Engineer: What surface of the target does the binder cover?

Analyst: A mostly helical patch, with a short loop, on a Bacillaceae transposase. The structures and binding effects here come from computation, not measurement.

Engineer: The target sequence is: MSKITFSTKDINILQKNPNIQRVSERSITYTDDFKNRFIDEYQTGKFPRQIFEENGFNVEIIGIKRIEQSAYRWKKAVAVFRTSDRAIFIQQTRFFY

The starting minibinder is: MREIFEEFRRRFRLMLAMYRREFEEVLRNGGDPEALINMLKIYRHEMKFFMRQFLDELEEELSQ

Co-folded model of the target and the binder:
Amino acid sequence: MSKITFSTKDINILQKNPNIQRVSERSITYTDDFKNRFIDEYQTGKFPRQIFEENGFNVEIIGIKRIEQSAYRWKKAVAVFRTSDRAIFIQQTRFFY
Amino acid sequence: MREIFEEFRRRFRLMLAMYRREFEEVLRNGGDPEALINMLKIYRHEMKFFMRQFLDELEEELSQ
Repeated sequence: MSKITFSTKDINILQKNPNIQRVSERSITYTDDFKNRFIDEYQTGKFPRQIFEENGFNVEIIGIKRIEQSAYRWKKAVAVFRTSDRAIFIQQTRFFY
Repeated sequence: MREIFEEFRRRFRLMLAMYRREFEEVLRNGGDPEALINMLKIYRHEMKFFMRQFLDELEEELSQ
């Protein structure tokens, strides 16, 4: 398990990104708008780091593991509400909790 | 099932094309071996994640 904490310098950089709702030494909270945009862009064929970098994030600051954990969590949360209509929940979910 | 393989093949080709562009950019900017090695570490993580998503999707299709 990697230890992931952000320096004060990195927190300052991250806080300037409009896709960040809140950031601390140990956690990032993204806006719901960014999470939804991520899912939409992922469906077009872009991979997680590409989407994050296109939205102003630096992989050296966030780290690839955190990006992939977020992608997995958000993708899996959408899939949990899936029924036989596999497209129904991607655009309308509130489970980014 | 065939559509899942084709879609992931398409995504894989796009990913490799971006890797090539990124690697060539570092080479053009001096080719720092440490930067290149760091990029390969990132690519390794991404390849593992990509393959897991692919295999999970296949498993889900088989499970209905």

How do they meet?

Analyst: The binder's first helix lies over target G45, F47 and Q50, and its second over target I64, E68, A71 and Y72. Binder E22 and E46, one from each helix, form salt bridges with target R49.

Engineer: The first trial mutates the binder with F5I, M15L and Y19H. What happens?

Analyst: The variant is more likely to bind, by the model, and becomes the parent sequence. All three sit in the first helix. Leucine rests on target F47 as methionine did, position 19 still grazes target R49, and position 5 stays clear. These contacts don't explain the gain.

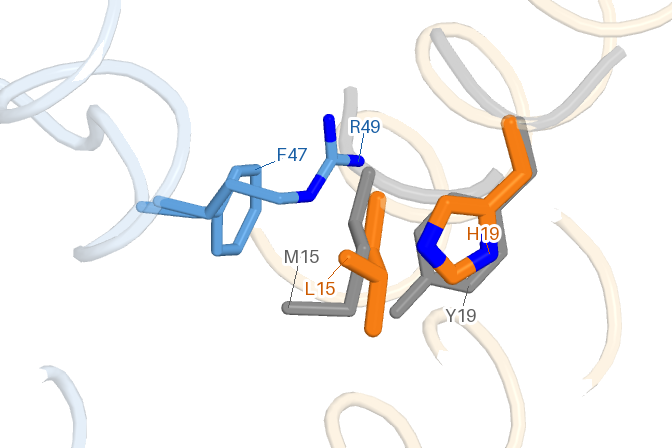
M15L and Y19H near target F47 and R49, with old side chains gray, new ones orange and target residues blue. Here and below, any dashes link polar atoms that lie close in one sampled model; a bond that most other predictions lack is treated as absent in the text.

Engineer: What about H45S, E46M and F50V, in the second helix?

Analyst: They are predicted to destabilize the complex greatly, leaving no reliable pose. In the parent, H45 touches target I64 and K65, E46 pairs with target R49, and F50 leans on target F47. Methionine cannot form that salt bridge, which may contribute.

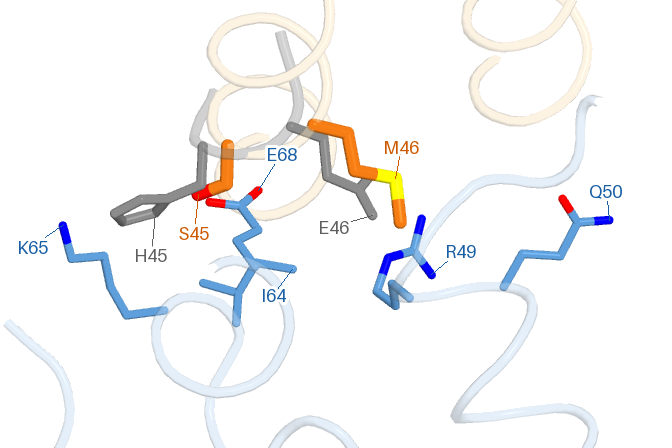
E46M and H45S overlaid on the parent's pose, near target R49, I64 and K65.

Engineer: And I42V with E46A?

Analyst: Far less likely to bind, by the model, with no dependable placement. Binder I42 normally nestles against target R49, V59 and I64. Shortening it while removing the neighboring acid probably strips both packing and charge pairing.

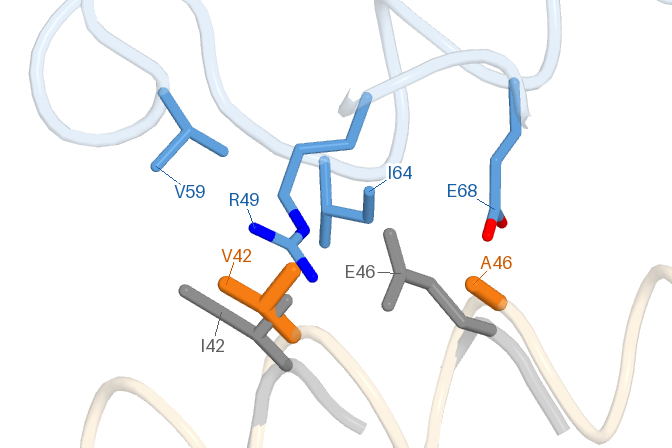
I42V and E46A overlaid on the parent's pose, near target R49, V59 and I64.

Engineer: How do M18F, E22Y and E46L fare?

Analyst: The prediction is a large destabilization, without a settled pose. Binder M18 had covered target F47 and Q50, but the likelier trouble is losing both acids that pair with target R49.

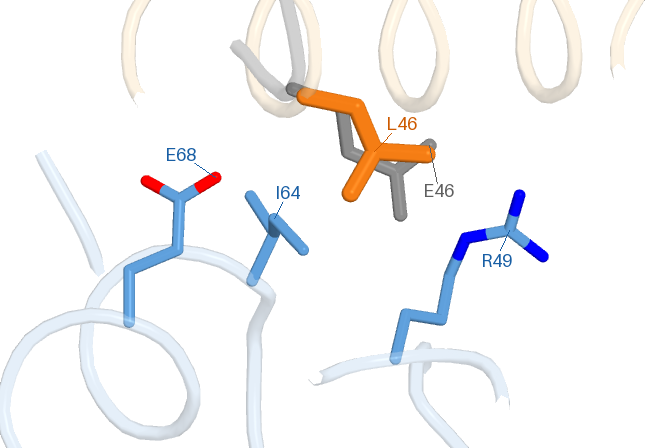
E46L overlaid on the parent's pose, near target R49, I64 and E68.

Engineer: Next, L15A, M18Y and H19Y?

Analyst: This variant is less likely to bind, by the model. Binder Y18 gains a hydrogen bond to target R49 but leaves target F47, as does binder L14. Although binder A15 and Y19 touch that ring, they may cover it less well.

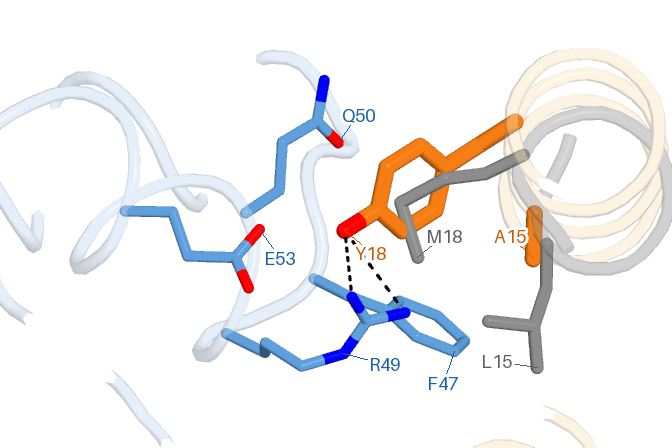
M18Y and L15A near target F47, R49 and Q50.

Engineer: What do I42F, E46L and F49Y do?

Analyst: They are predicted to destabilize the complex severely, and no trustworthy pose emerges. Binder F49 had rested on target E68 and A71. Its new hydroxyl, crowding near target I64 or the missing salt bridge could each matter.

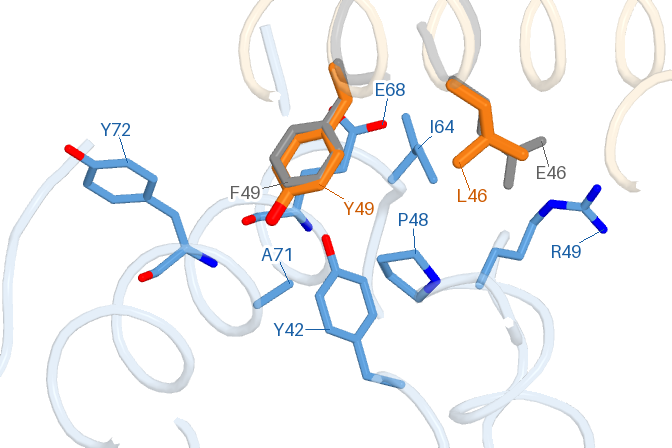
F49Y and E46L overlaid on the parent's pose, near target R49, E68 and A71.

Engineer: Suppose the mutations are E46K, F49Y and Q53Y.

Analyst: By the model, binding is much less likely, and the placement is uncertain. Binder Q53 only brushed target Y42, Y72 and K75. Lysine puts a positive charge where an acid met target R49, so repulsion is plausible.

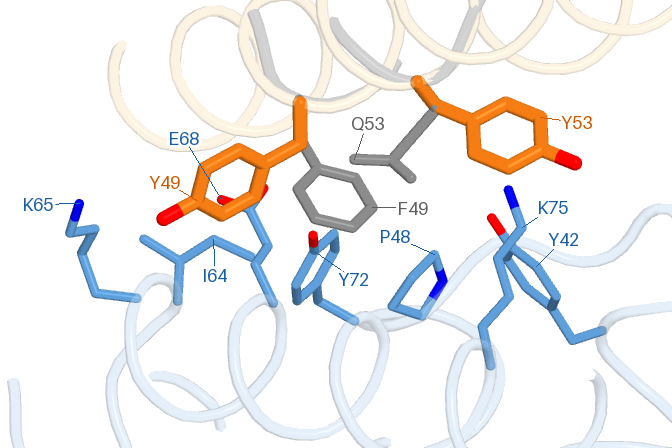
F49Y and Q53Y overlaid on the parent's pose, near target Y42, Y72 and K75.

Engineer: And L40I, H45A and Q53V?

Analyst: Predicted stability is about unchanged, so the parent stays. Binder A45 keeps target I64 but loses K65, binder V53 settles against target Y72 and K75, and position 40 has no lasting contact. The histidine seems dispensable in this combination.

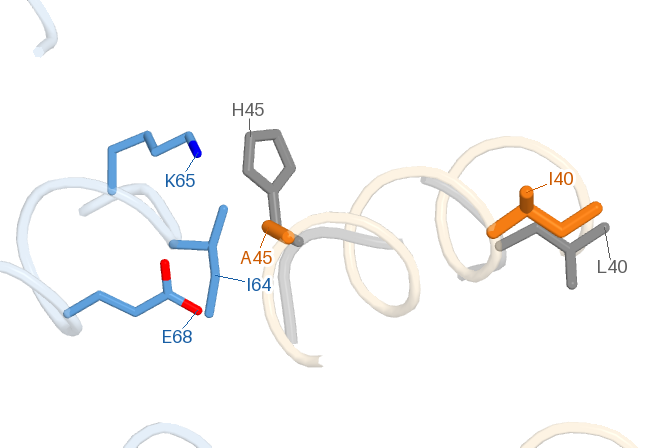
H45A and L40I, with target I64, K65 and E68.

Engineer: What comes of E46M, F49W and F50L?

Analyst: A sharp predicted destabilization, with no credible pose. The acid facing target R49 goes again, while the rings against target A71 and F47 are replaced, so the cause can't be isolated.

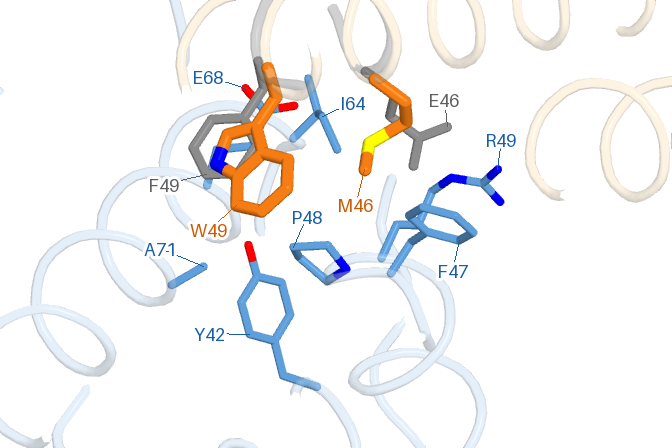
F49W and E46M overlaid on the parent's pose, near target R49, E68 and A71.

Engineer: How about I42F, Y43D and E46D?

Analyst: The design is far less likely to bind, by the model, and lacks a reliable pose. Binder Y43 only skimmed target R49. Aspartate at 46 keeps the charge with less reach, and phenylalanine may be too bulky beside target V59 and I64.

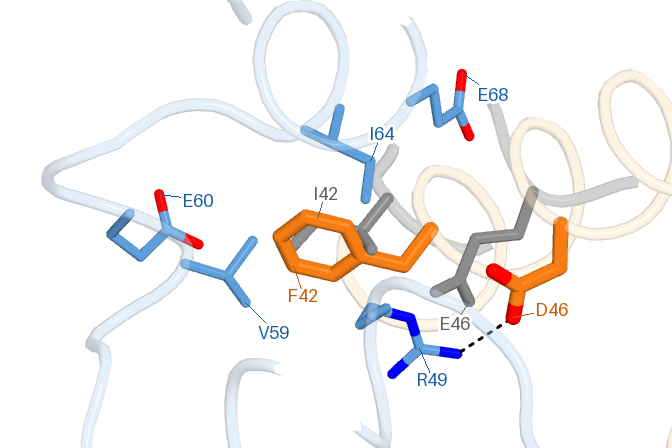
I42F and E46D near target R49, V59 and I64.

Engineer: What happens with M18W and F50E?

Analyst: They are predicted to stabilize the complex, and both enter the parent sequence. The broad tryptophan spans target F47, R49 and Q50, adding R49 to methionine's contacts. Glutamate keeps phenylalanine's contact with target F47 and hydrogen-bonds to target Y42. Binder R11 also gains hydrogen bonds to target Y42 and the K46 backbone. Neither mutation can take sole credit.

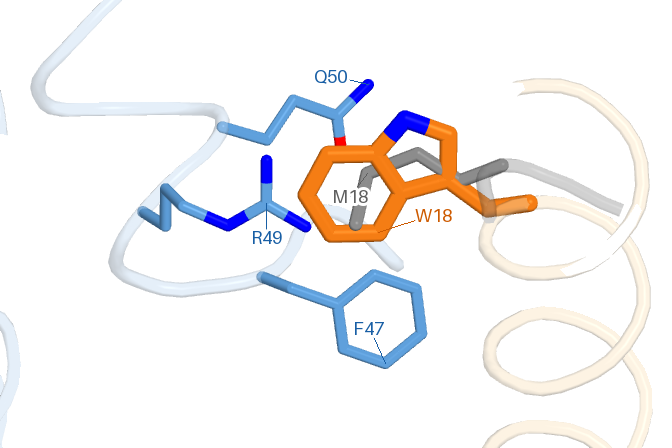
M18W near target F47, R49 and Q50.

Engineer: Then H19R and E50R?

Analyst: Binding becomes much less likely, by the model, and the binder adopts a different pose. Binder R50 loses glutamate's contacts, while binder R19 now hydrogen-bonds to target Y42. Added positive charge may suit the surroundings of target R49 poorly.

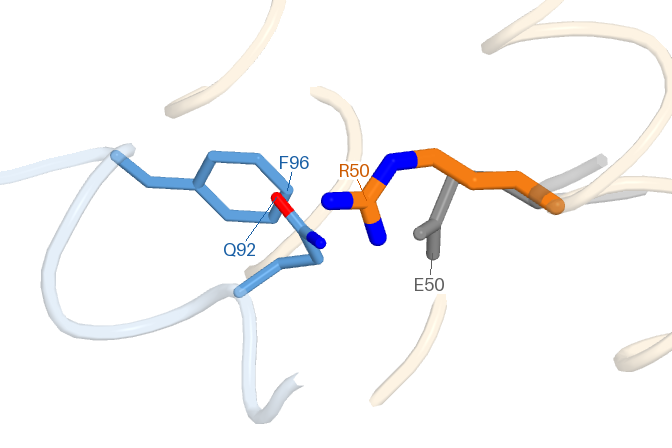
E50R with target Q92 and F96, the parent binder overlaid on the variant's pose.

Engineer: And R10T, R11D and E46R?

Analyst: These are predicted to destabilize the complex heavily, leaving its arrangement unresolved. Binder R10 was peripheral, but aspartate cannot donate R11's hydrogen bonds to the target's Y42 and K46 backbone. Arginine at 46 may also repel target R49.

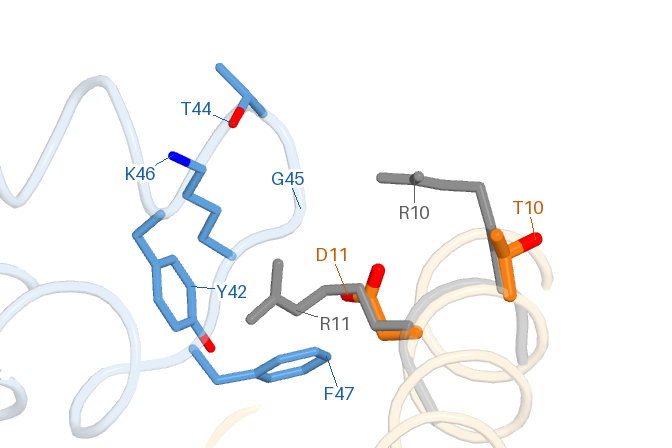
R11D and R10T overlaid on the parent's pose, near target Y42, G45 and K46.

Engineer: What of E22F, E50D and R52Q?

Analyst: Far less likely to bind, by the model, with no firm pose. Phenylalanine forfeits a salt bridge to target R49, aspartate may fall short of target Y42, and glutamine replaces an arginine lying on target Y72.

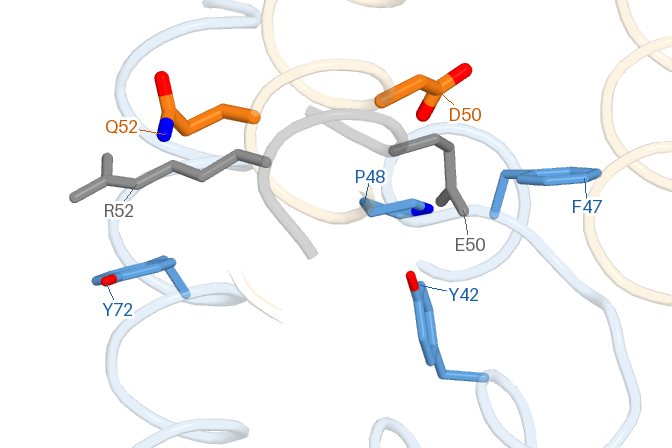
E50D and R52Q overlaid on the parent's pose, near target Y42, F47 and Y72.

Engineer: How do N29R, D32S and R52K compare?

Analyst: They leave predicted stability much the same, and aren't kept. Binder positions 29 and 32 lie off the interface. Lysine lies against target Y72 as arginine did, though binder D56 loses its hydrogen bond there.

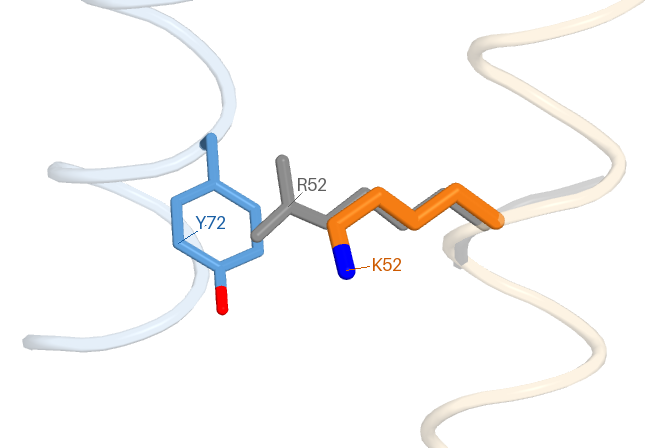
R52K beside target Y72.

Engineer: And I42V, F49Y and E50R?

Analyst: A large destabilization is predicted, with no dependable pose even though binder E46 remains. Valine offers less to target I64, tyrosine alters the ring among target Y42, P48 and Y72, and arginine replaces the acid bonded to target Y42.

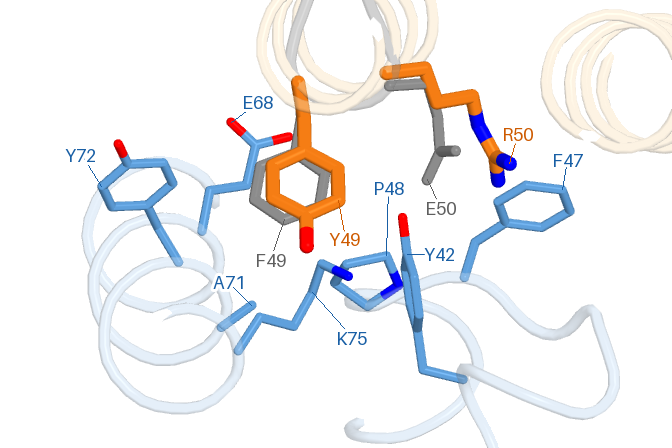
F49Y and E50R overlaid on the parent's pose, near target Y42, F47 and Y72.

Engineer: What about E46D with F49Y?

Analyst: The pair is less likely to bind, by the model, so the parent stands. Binder Y49 keeps its packing and adds a hydrogen bond to target A71's backbone. Binder D46 still pairs with target R49, but sits near the like-charged target E68, and both it and binder I42 lose target I64. Repulsion and looser packing may outweigh the new bond.

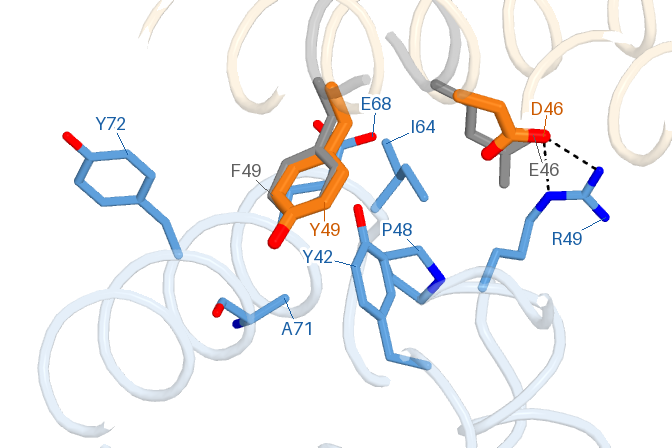
F49Y and E46D near target R49, I64, E68 and A71.

Engineer: Which design comes out best?

Analyst: The one carrying F5I, M15L, M18W, Y19H and F50E. It is far more likely to bind than the start, by the model, and its predicted interface is confident.

Its sequence is: MREIIEEFRRRFRLLLAWHRREFEEVLRNGGDPEALINMLKIYRHEMKFEMRQFLDELEEELSQ

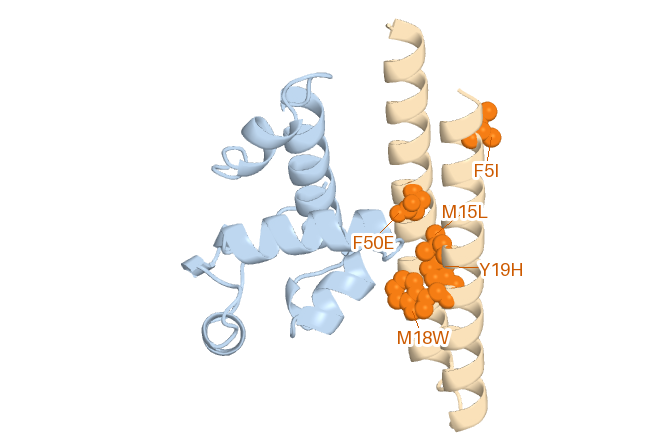
The final complex, target pale blue and binder pale orange, with side chains that differ from the start as orange spheres.

Engineer: So what does this target want from a binder?

Analyst: The predictions favor glutamates at binder 22 and 46 around target R49, and hydrophobic cover for target F47 from binder L14, L15 and W18. They favor binder I42 against target I64, F49 among target P48, A71 and Y72, and R11 and E50 hydrogen-bonding to target Y42. Binder 45 and 53 appear more tolerant, and 52 accepts arginine or lysine.

They disfavor replacing E46, even with aspartate, resizing I42, altering F49 or putting arginine at 50. Those mutations always came with others, so each one's share is an inference.